# Tuning a nanobody against a Catenulispora isomerase

The target, an isomerase from Catenulispora or possibly one domain of it: MTYYADLTPYEFLPDTVPDGTELLNVGWLELGQEFPTGPTDPEFLTNLITLAADHVTAVTRGFHTCRLPHRFEDNFQFGAVYGSRLLFLGHAEIRVTAADGRCLAAPTLVVHYVRDHAYLPPDPFLEAVRAMRVAGR

The starting nanobody: QWQLVESGGGLVQAGGSLRLSCTASGFTLGDYFVGWYRQTAGNEREWVAFILDDGNTYYADSVKGRFTISRDNAKNTVYLQMNSLKPEDTAVYYCAAFDPDSNSYSWGQGTPVTVSS

Here is the predicted structure of the unmutated complex.
Amino acid sequence: MTYYADLTPYEFLPDTVPDGTELLNVGWLELGQEFPTGPTDPEFLTNLITLAADHVTAVTRGFHTCRLPHRFEDNFQFGAVYGSRLLFLGHAEIRVTAADGRCLAAPTLVVHYVRDHAYLPPDPFLEAVRAMRVAGR
Amino acid sequence: QWQLVESGGGLVQAGGSLRLSCTASGFTLGDYFVGWYRQTAGNEREWVAFILDDGNTYYADSVKGRFTISRDNAKNTVYLQMNSLKPEDTAVYYCAAFDPDSNSYSWGQGTPVTVSS
């Protein structure tokens, strides 16, 4: 698990960053690091899950898991249900384009962080996900 | 190439039990997320149960407490024990293995299960 502060330069898999792209971190959380909390609307979470289902990139062989504290019986930390599908989280990224043209990269675990830890992503990410503005399109 | 072969389906009375098997070739099941989907005519496949590479298990709400997934690594086989079967469990059951490299599933051919009232 690797921590990056929100809106800092992306460093995790540099060979996956297209030439000329400014890519910034969103949602790279870790135990012992504070993060903003707050409500997100249902449209944002629905769109975020759709991105994790159908629009992932930087897929890896291994899975990362959440190390944050959980209420064990109420949390589905490795996955998300998308209609009739079970999605697995922690092996890929969601990349979106903010309104100002900067690209944002979040681990797919961000679905779990928003849903189960009340993580409030920065405004550029909230807007880009609501707009479904997938990077590289 | 990955292959998954299901067996154990059939006709059973409501309240009865069946045990499905899924045997893999071409890969080691214990290294992947493996489980079951089911499908009724005219509908999408829906997930049923999964066993992860660490041995943790997860179930759809409609089957919790009635179905148990398990794995025998020596036989490269995953089992679905289905108890207290209901007519709504009638479906073709597909073994599925999640391939993280392609972010997609490999599927078996399916085994039909019919639960009569």

Residues are numbered sequentially along each chain, not by an antibody scheme. All structures and outcomes here are computed predictions, with nothing measured in a laboratory.

The target site combines strand residues, including Leu86 and Phe88, with loop residues such as Arg61, Phe63, Phe76, Phe78, Ser84 and His91. The nanobody meets this largely nonpolar surface with its three CDR loops, while its framework residues Tyr37, Arg45 and Trp47 form hydrogen bonds with target Leu86 or Ser84.

(1) L52R changes a CDR2 leucine that rests against target Phe78. The result is a predicted loss, and the starting design remains the current lead. Arg52 only grazes target Phe63, Thr65 and Phe78, suggesting that a charged, flexible side chain fits this aromatic neighborhood less well than leucine.

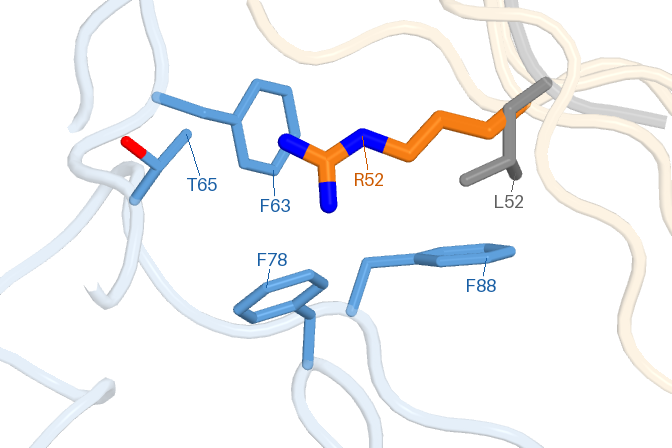
L52R near target Phe63, Thr65, Phe78 and Phe88, with the old side chain gray, the new one orange and target residues blue. Each close-up shows one of several predicted models, with close polar atoms joined by dashes; the text counts only contacts that most of the models share.

(2) F50Y adds a hydroxyl to a CDR2 ring lying on target Leu86 and Phe88. The calculation strongly disfavors it. The mutant cannot be placed reliably on the target, so its contacts are unknown, but burying a hydroxyl against nonpolar side chains may be costly.

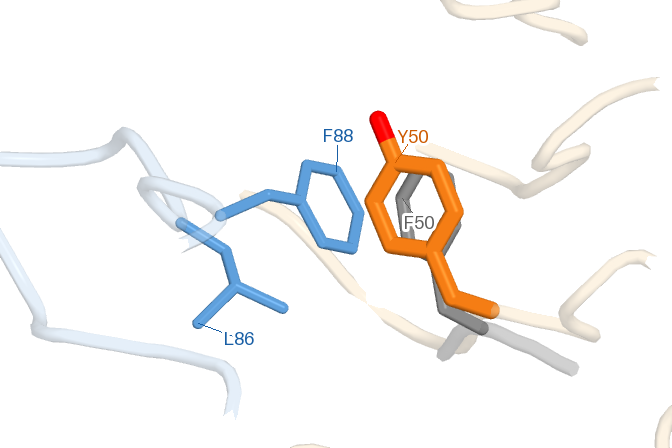
F50Y beside target Leu86 and Phe88.

(3) P100A and D101E change neighbors in CDR3. Pro100 touches target Arg61 and Phe63, and Asp101 forms a salt bridge with that arginine. The pair outperforms the start in silico and becomes the current lead. Ala100 meets target Phe63 and His91, Glu101 lies against Arg61 without the salt bridge, and binder Tyr58 picks up target Asn75. Removing proline may let the loop settle differently, though neither change can be credited alone.

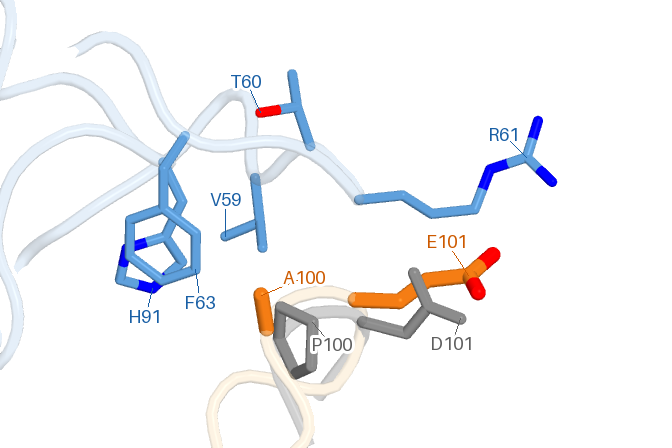
P100A and D101E with target Val59, Thr60, Arg61, Phe63 and His91.

(4) Y105L replaces a CDR3 tyrosine that hydrogen-bonds to the backbone of target Leu86 and leans on Phe88. A large predicted loss follows, with no dependable model of the complex. Leucine has neither the hydroxyl nor the ring, so it probably cannot fill the same role.

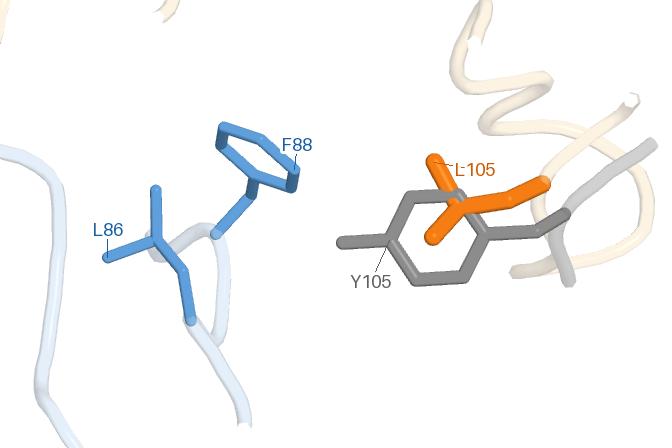
Y105L beside target Leu86 and Phe88.

(5) F98I puts a branched aliphatic side chain where a CDR3 ring contacts target Phe63, Phe88 and His91. This mutant underperforms the current lead by a wide margin in silico. Its placement is uncertain, but isoleucine plausibly lacks the reach and flat face needed among these rings.

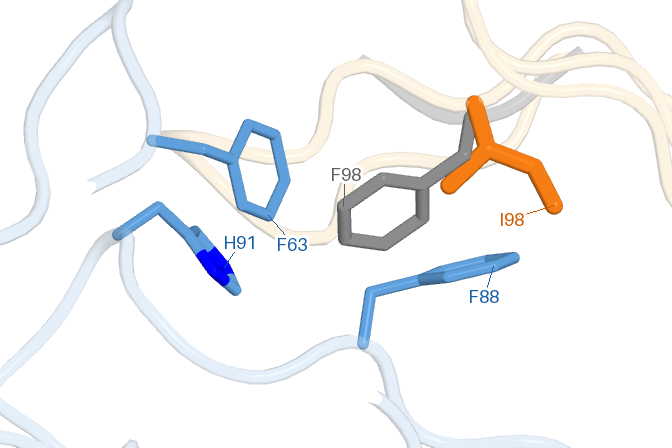
F98I, overlaid on the earlier design's pose, with target Phe63, Phe88 and His91.

(6) N56I changes a CDR2 asparagine that has no persistent contact with the target. The calculation favors the change, and it is carried forward. Ile56 makes no lasting contact either. However, binder Tyr58 gains a hydrogen bond to the backbone of target Phe78 and packing against Leu86 and Phe88, while binder Leu52 loses contact with Phe88. The benefit therefore seems indirect, perhaps through a shift in CDR2.

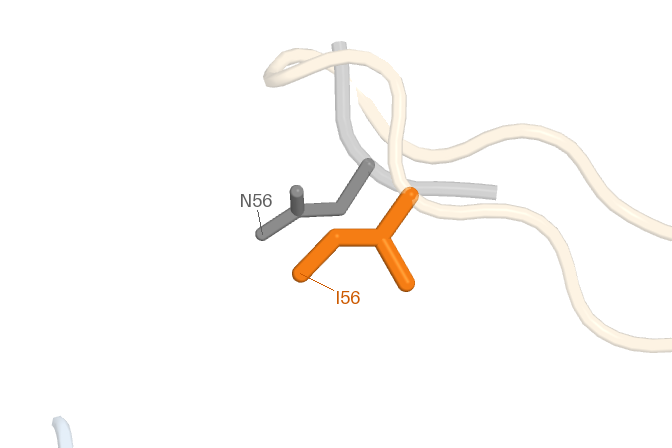
N56I, with no target residue near enough to draw.

(7) A100T enlarges the CDR3 alanine that touches target Phe63 and His91. The outcome is a predicted loss, so alanine stays. Thr100 keeps only the His91 contact, and binder Tyr105 comes away from target Phe88, although binder Leu52 and Ile56 gain contacts with target Phe88 and Phe78, respectively. A branched side chain here may push CDR3 out of position.

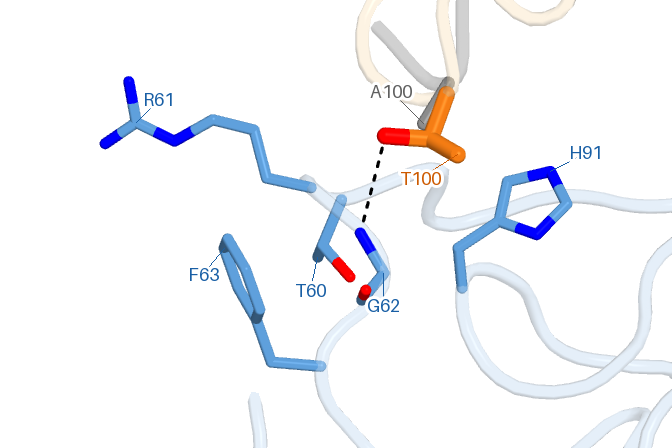
A100T with target Thr60, Arg61, Gly62, Phe63 and His91.

(8) F98Y and E101R come together. In the current lead, Phe98 touches target Phe63, Phe88 and His91, and Glu101 now forms a salt bridge with target Arg61. The pair is strongly disfavored by the calculation. Tyr98 gains a hydrogen bond to His91 but loses Phe63, and Arg101 lies against Arg61 with no salt bridge. Charge repulsion, a displaced ring or both could be responsible.

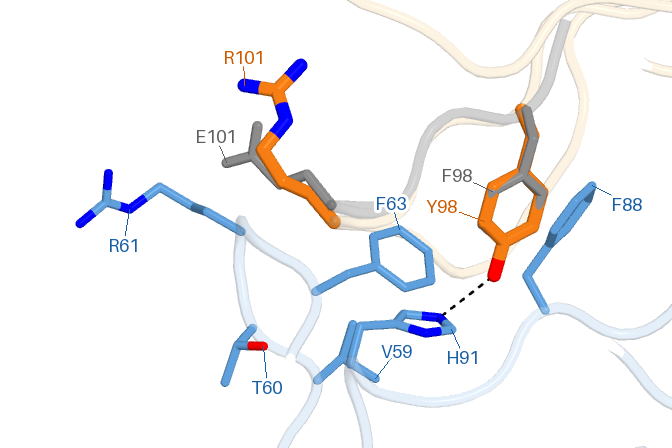
F98Y and E101R with target Val59, Thr60, Arg61, Phe63, Phe88 and His91.

(9) F33H and F50R replace a CDR1 ring that touches target Phe63 and Phe88, and the CDR2 ring on target Leu86 and Phe88. The predicted loss is large, and no reliable arrangement of the complex emerges. Polar or charged groups probably suit this hydrophobic patch poorly, but the two effects cannot be separated.

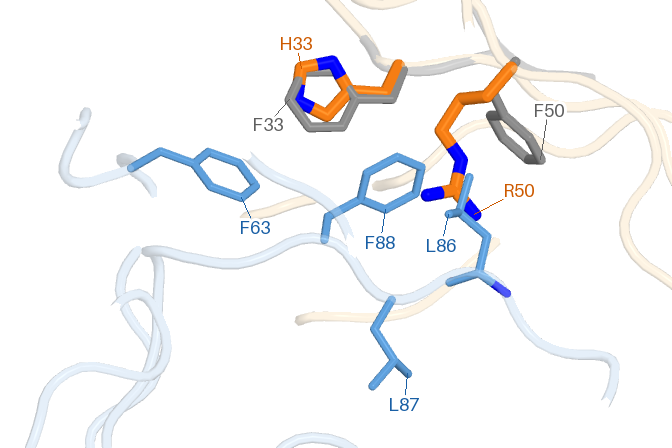
F33H and F50R, overlaid on the earlier design's pose, with target Phe63, Leu86, Leu87 and Phe88.

(10) D99L changes a CDR3 aspartate that makes no consistent target contact. It brings a predicted gain and joins the current lead. Leu99 likewise has no steady partner, but its neighbor Ala100 now reaches target Arg61. The change may act by reshaping the loop.

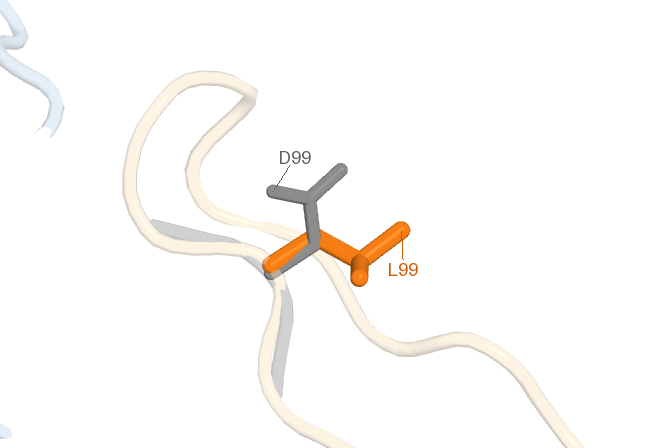
D99L, with no target residue near enough to draw.

(11) F33W enlarges the CDR1 ring that rests on target Phe63 and Phe88. In silico, the mutant underperforms severely. Trp33 keeps both partners and adds target Phe78, while binder Tyr58 loses Phe88. The larger ring may crowd the surrounding packing, which an added contact need not repay.

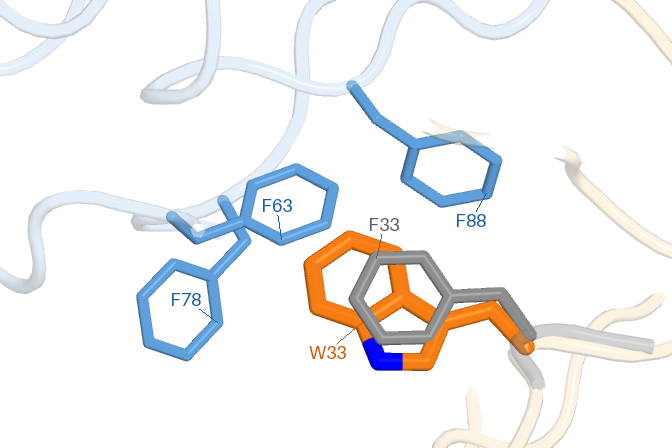
F33W with target Phe63, Phe78 and Phe88.

(12) Y58V and F98W shrink one side chain and enlarge another. Tyr58 touches target Phe76, Leu86 and Phe88 and bonds to the Phe78 backbone, while Phe98 sits among target Phe63, Phe88 and His91. The calculation disfavors the combination. Val58 touches Phe76 and Phe78 without the hydrogen bond, and Trp98 loses Phe63. Binder Trp47 and Ala100 also lose target Phe76 and Arg61, respectively. Either change could account for the decline.

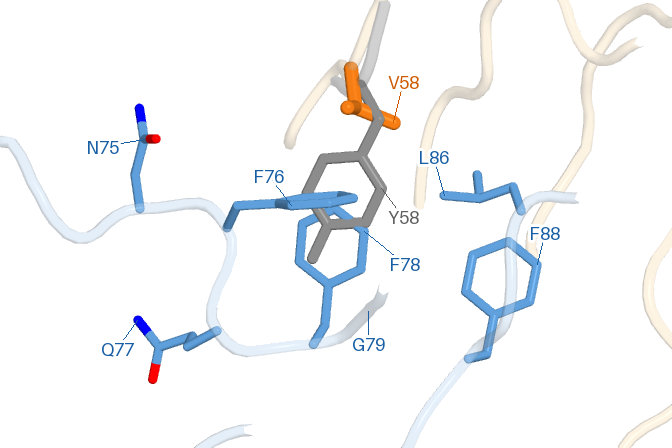
Y58V with target Asn75, Phe76, Gln77, Phe78, Gly79, Leu86 and Phe88.

(13) F50T puts a small polar residue in place of the ring on target Leu86 and Phe88. This gives a large predicted loss. Thr50 still touches both, but binder Tyr105 loses its hydrogen bond to Leu86, and binder Trp47 and Tyr58 part from target Arg85 and Phe88, respectively. As tyrosine also fares poorly here, the position appears to need both bulk and a wholly nonpolar side chain.

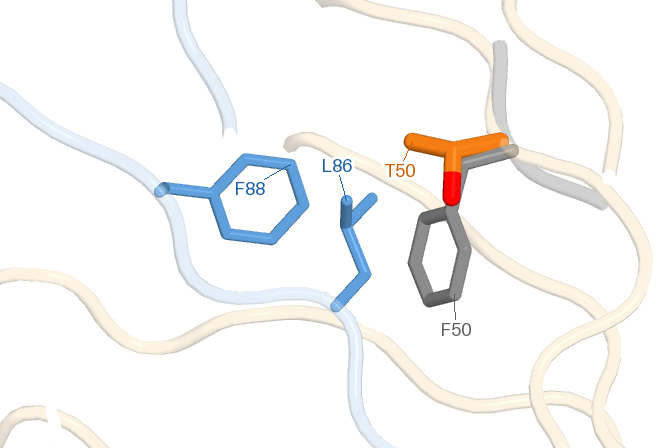
F50T beside target Leu86 and Phe88.

(14) E101T and Y105W change the glutamate lying against target Arg61 and the tyrosine that engages target Phe88 and the Leu86 backbone. The mutant is heavily disfavored by the calculation and yields no trustworthy pose. Tryptophan, like leucine, lacks the tyrosine hydroxyl, which may matter, although removing the charge near Arg61 could also contribute.

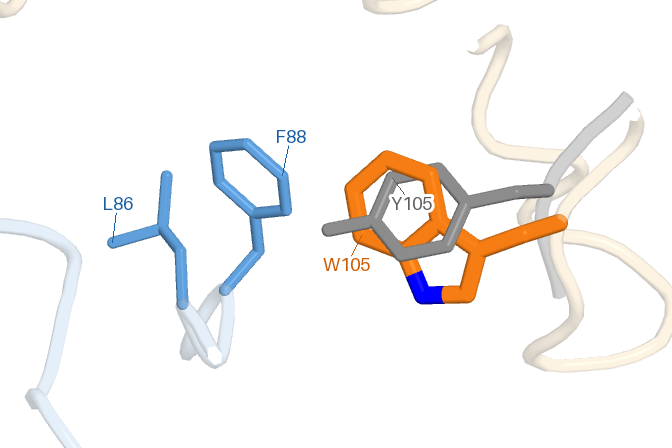
Y105W beside target Leu86 and Phe88.

(15) A100Y introduces a ring where alanine touches target Arg61 and Phe63. It greatly underperforms the current lead in silico. Tyr100 keeps both partners and adds target His91, so the contacts do not explain the result. Taken with A100T, it suggests that room here is limited.

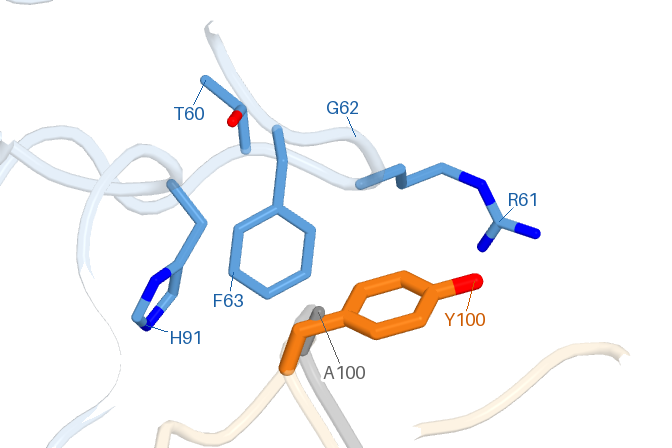
A100Y with target Thr60, Arg61, Gly62, Phe63 and His91.

The best design overall is mutant 10, which carries N56I, D99L, P100A and D101E. It shows a large predicted gain over the start, and its interface is modelled with confidence.

Its sequence: QWQLVESGGGLVQAGGSLRLSCTASGFTLGDYFVGWYRQTAGNEREWVAFILDDGITYYADSVKGRFTISRDNAKNTVYLQMNSLKPEDTAVYYCAAFLAESNSYSWGQGTPVTVSS

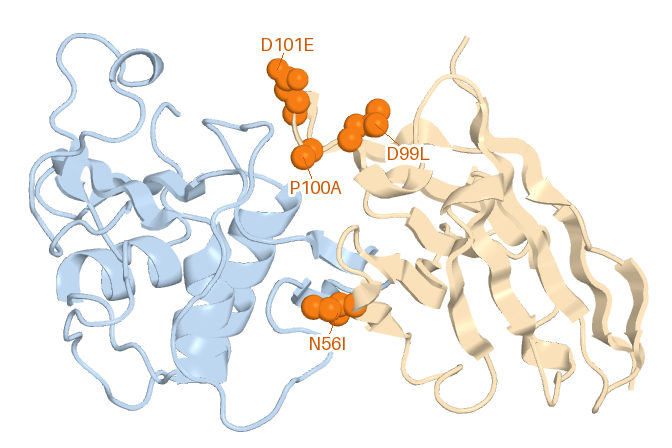
The final complex, with the target pale blue, the binder pale orange and side chains that differ from the start as orange spheres.

Against this target, the predictions favor a closely fitted aromatic surface. Binder Phe33, Phe50 and Phe98 gather around target Phe88 and between them cover Phe63, Leu86 and His91. Binder Tyr58 and Tyr105 combine ring packing with hydrogen bonds to the target backbone at Phe78 and Leu86. Framework Tyr37 and Glu44 through Trp47 hold the target stretch from Ser84 to Leu86, though no mutant tests them.

The predictions also favor a small residue at binder position 100 and, less certainly, an acidic one at 101, facing target Arg61. Hydrophobic residues at binder positions 56 and 99 appear to help indirectly. The calculation argues against resizing the central phenylalanines or making them polar, removing the tyrosine hydrogen bonds, adding bulk at position 100, and placing arginine against the target's aromatic patch.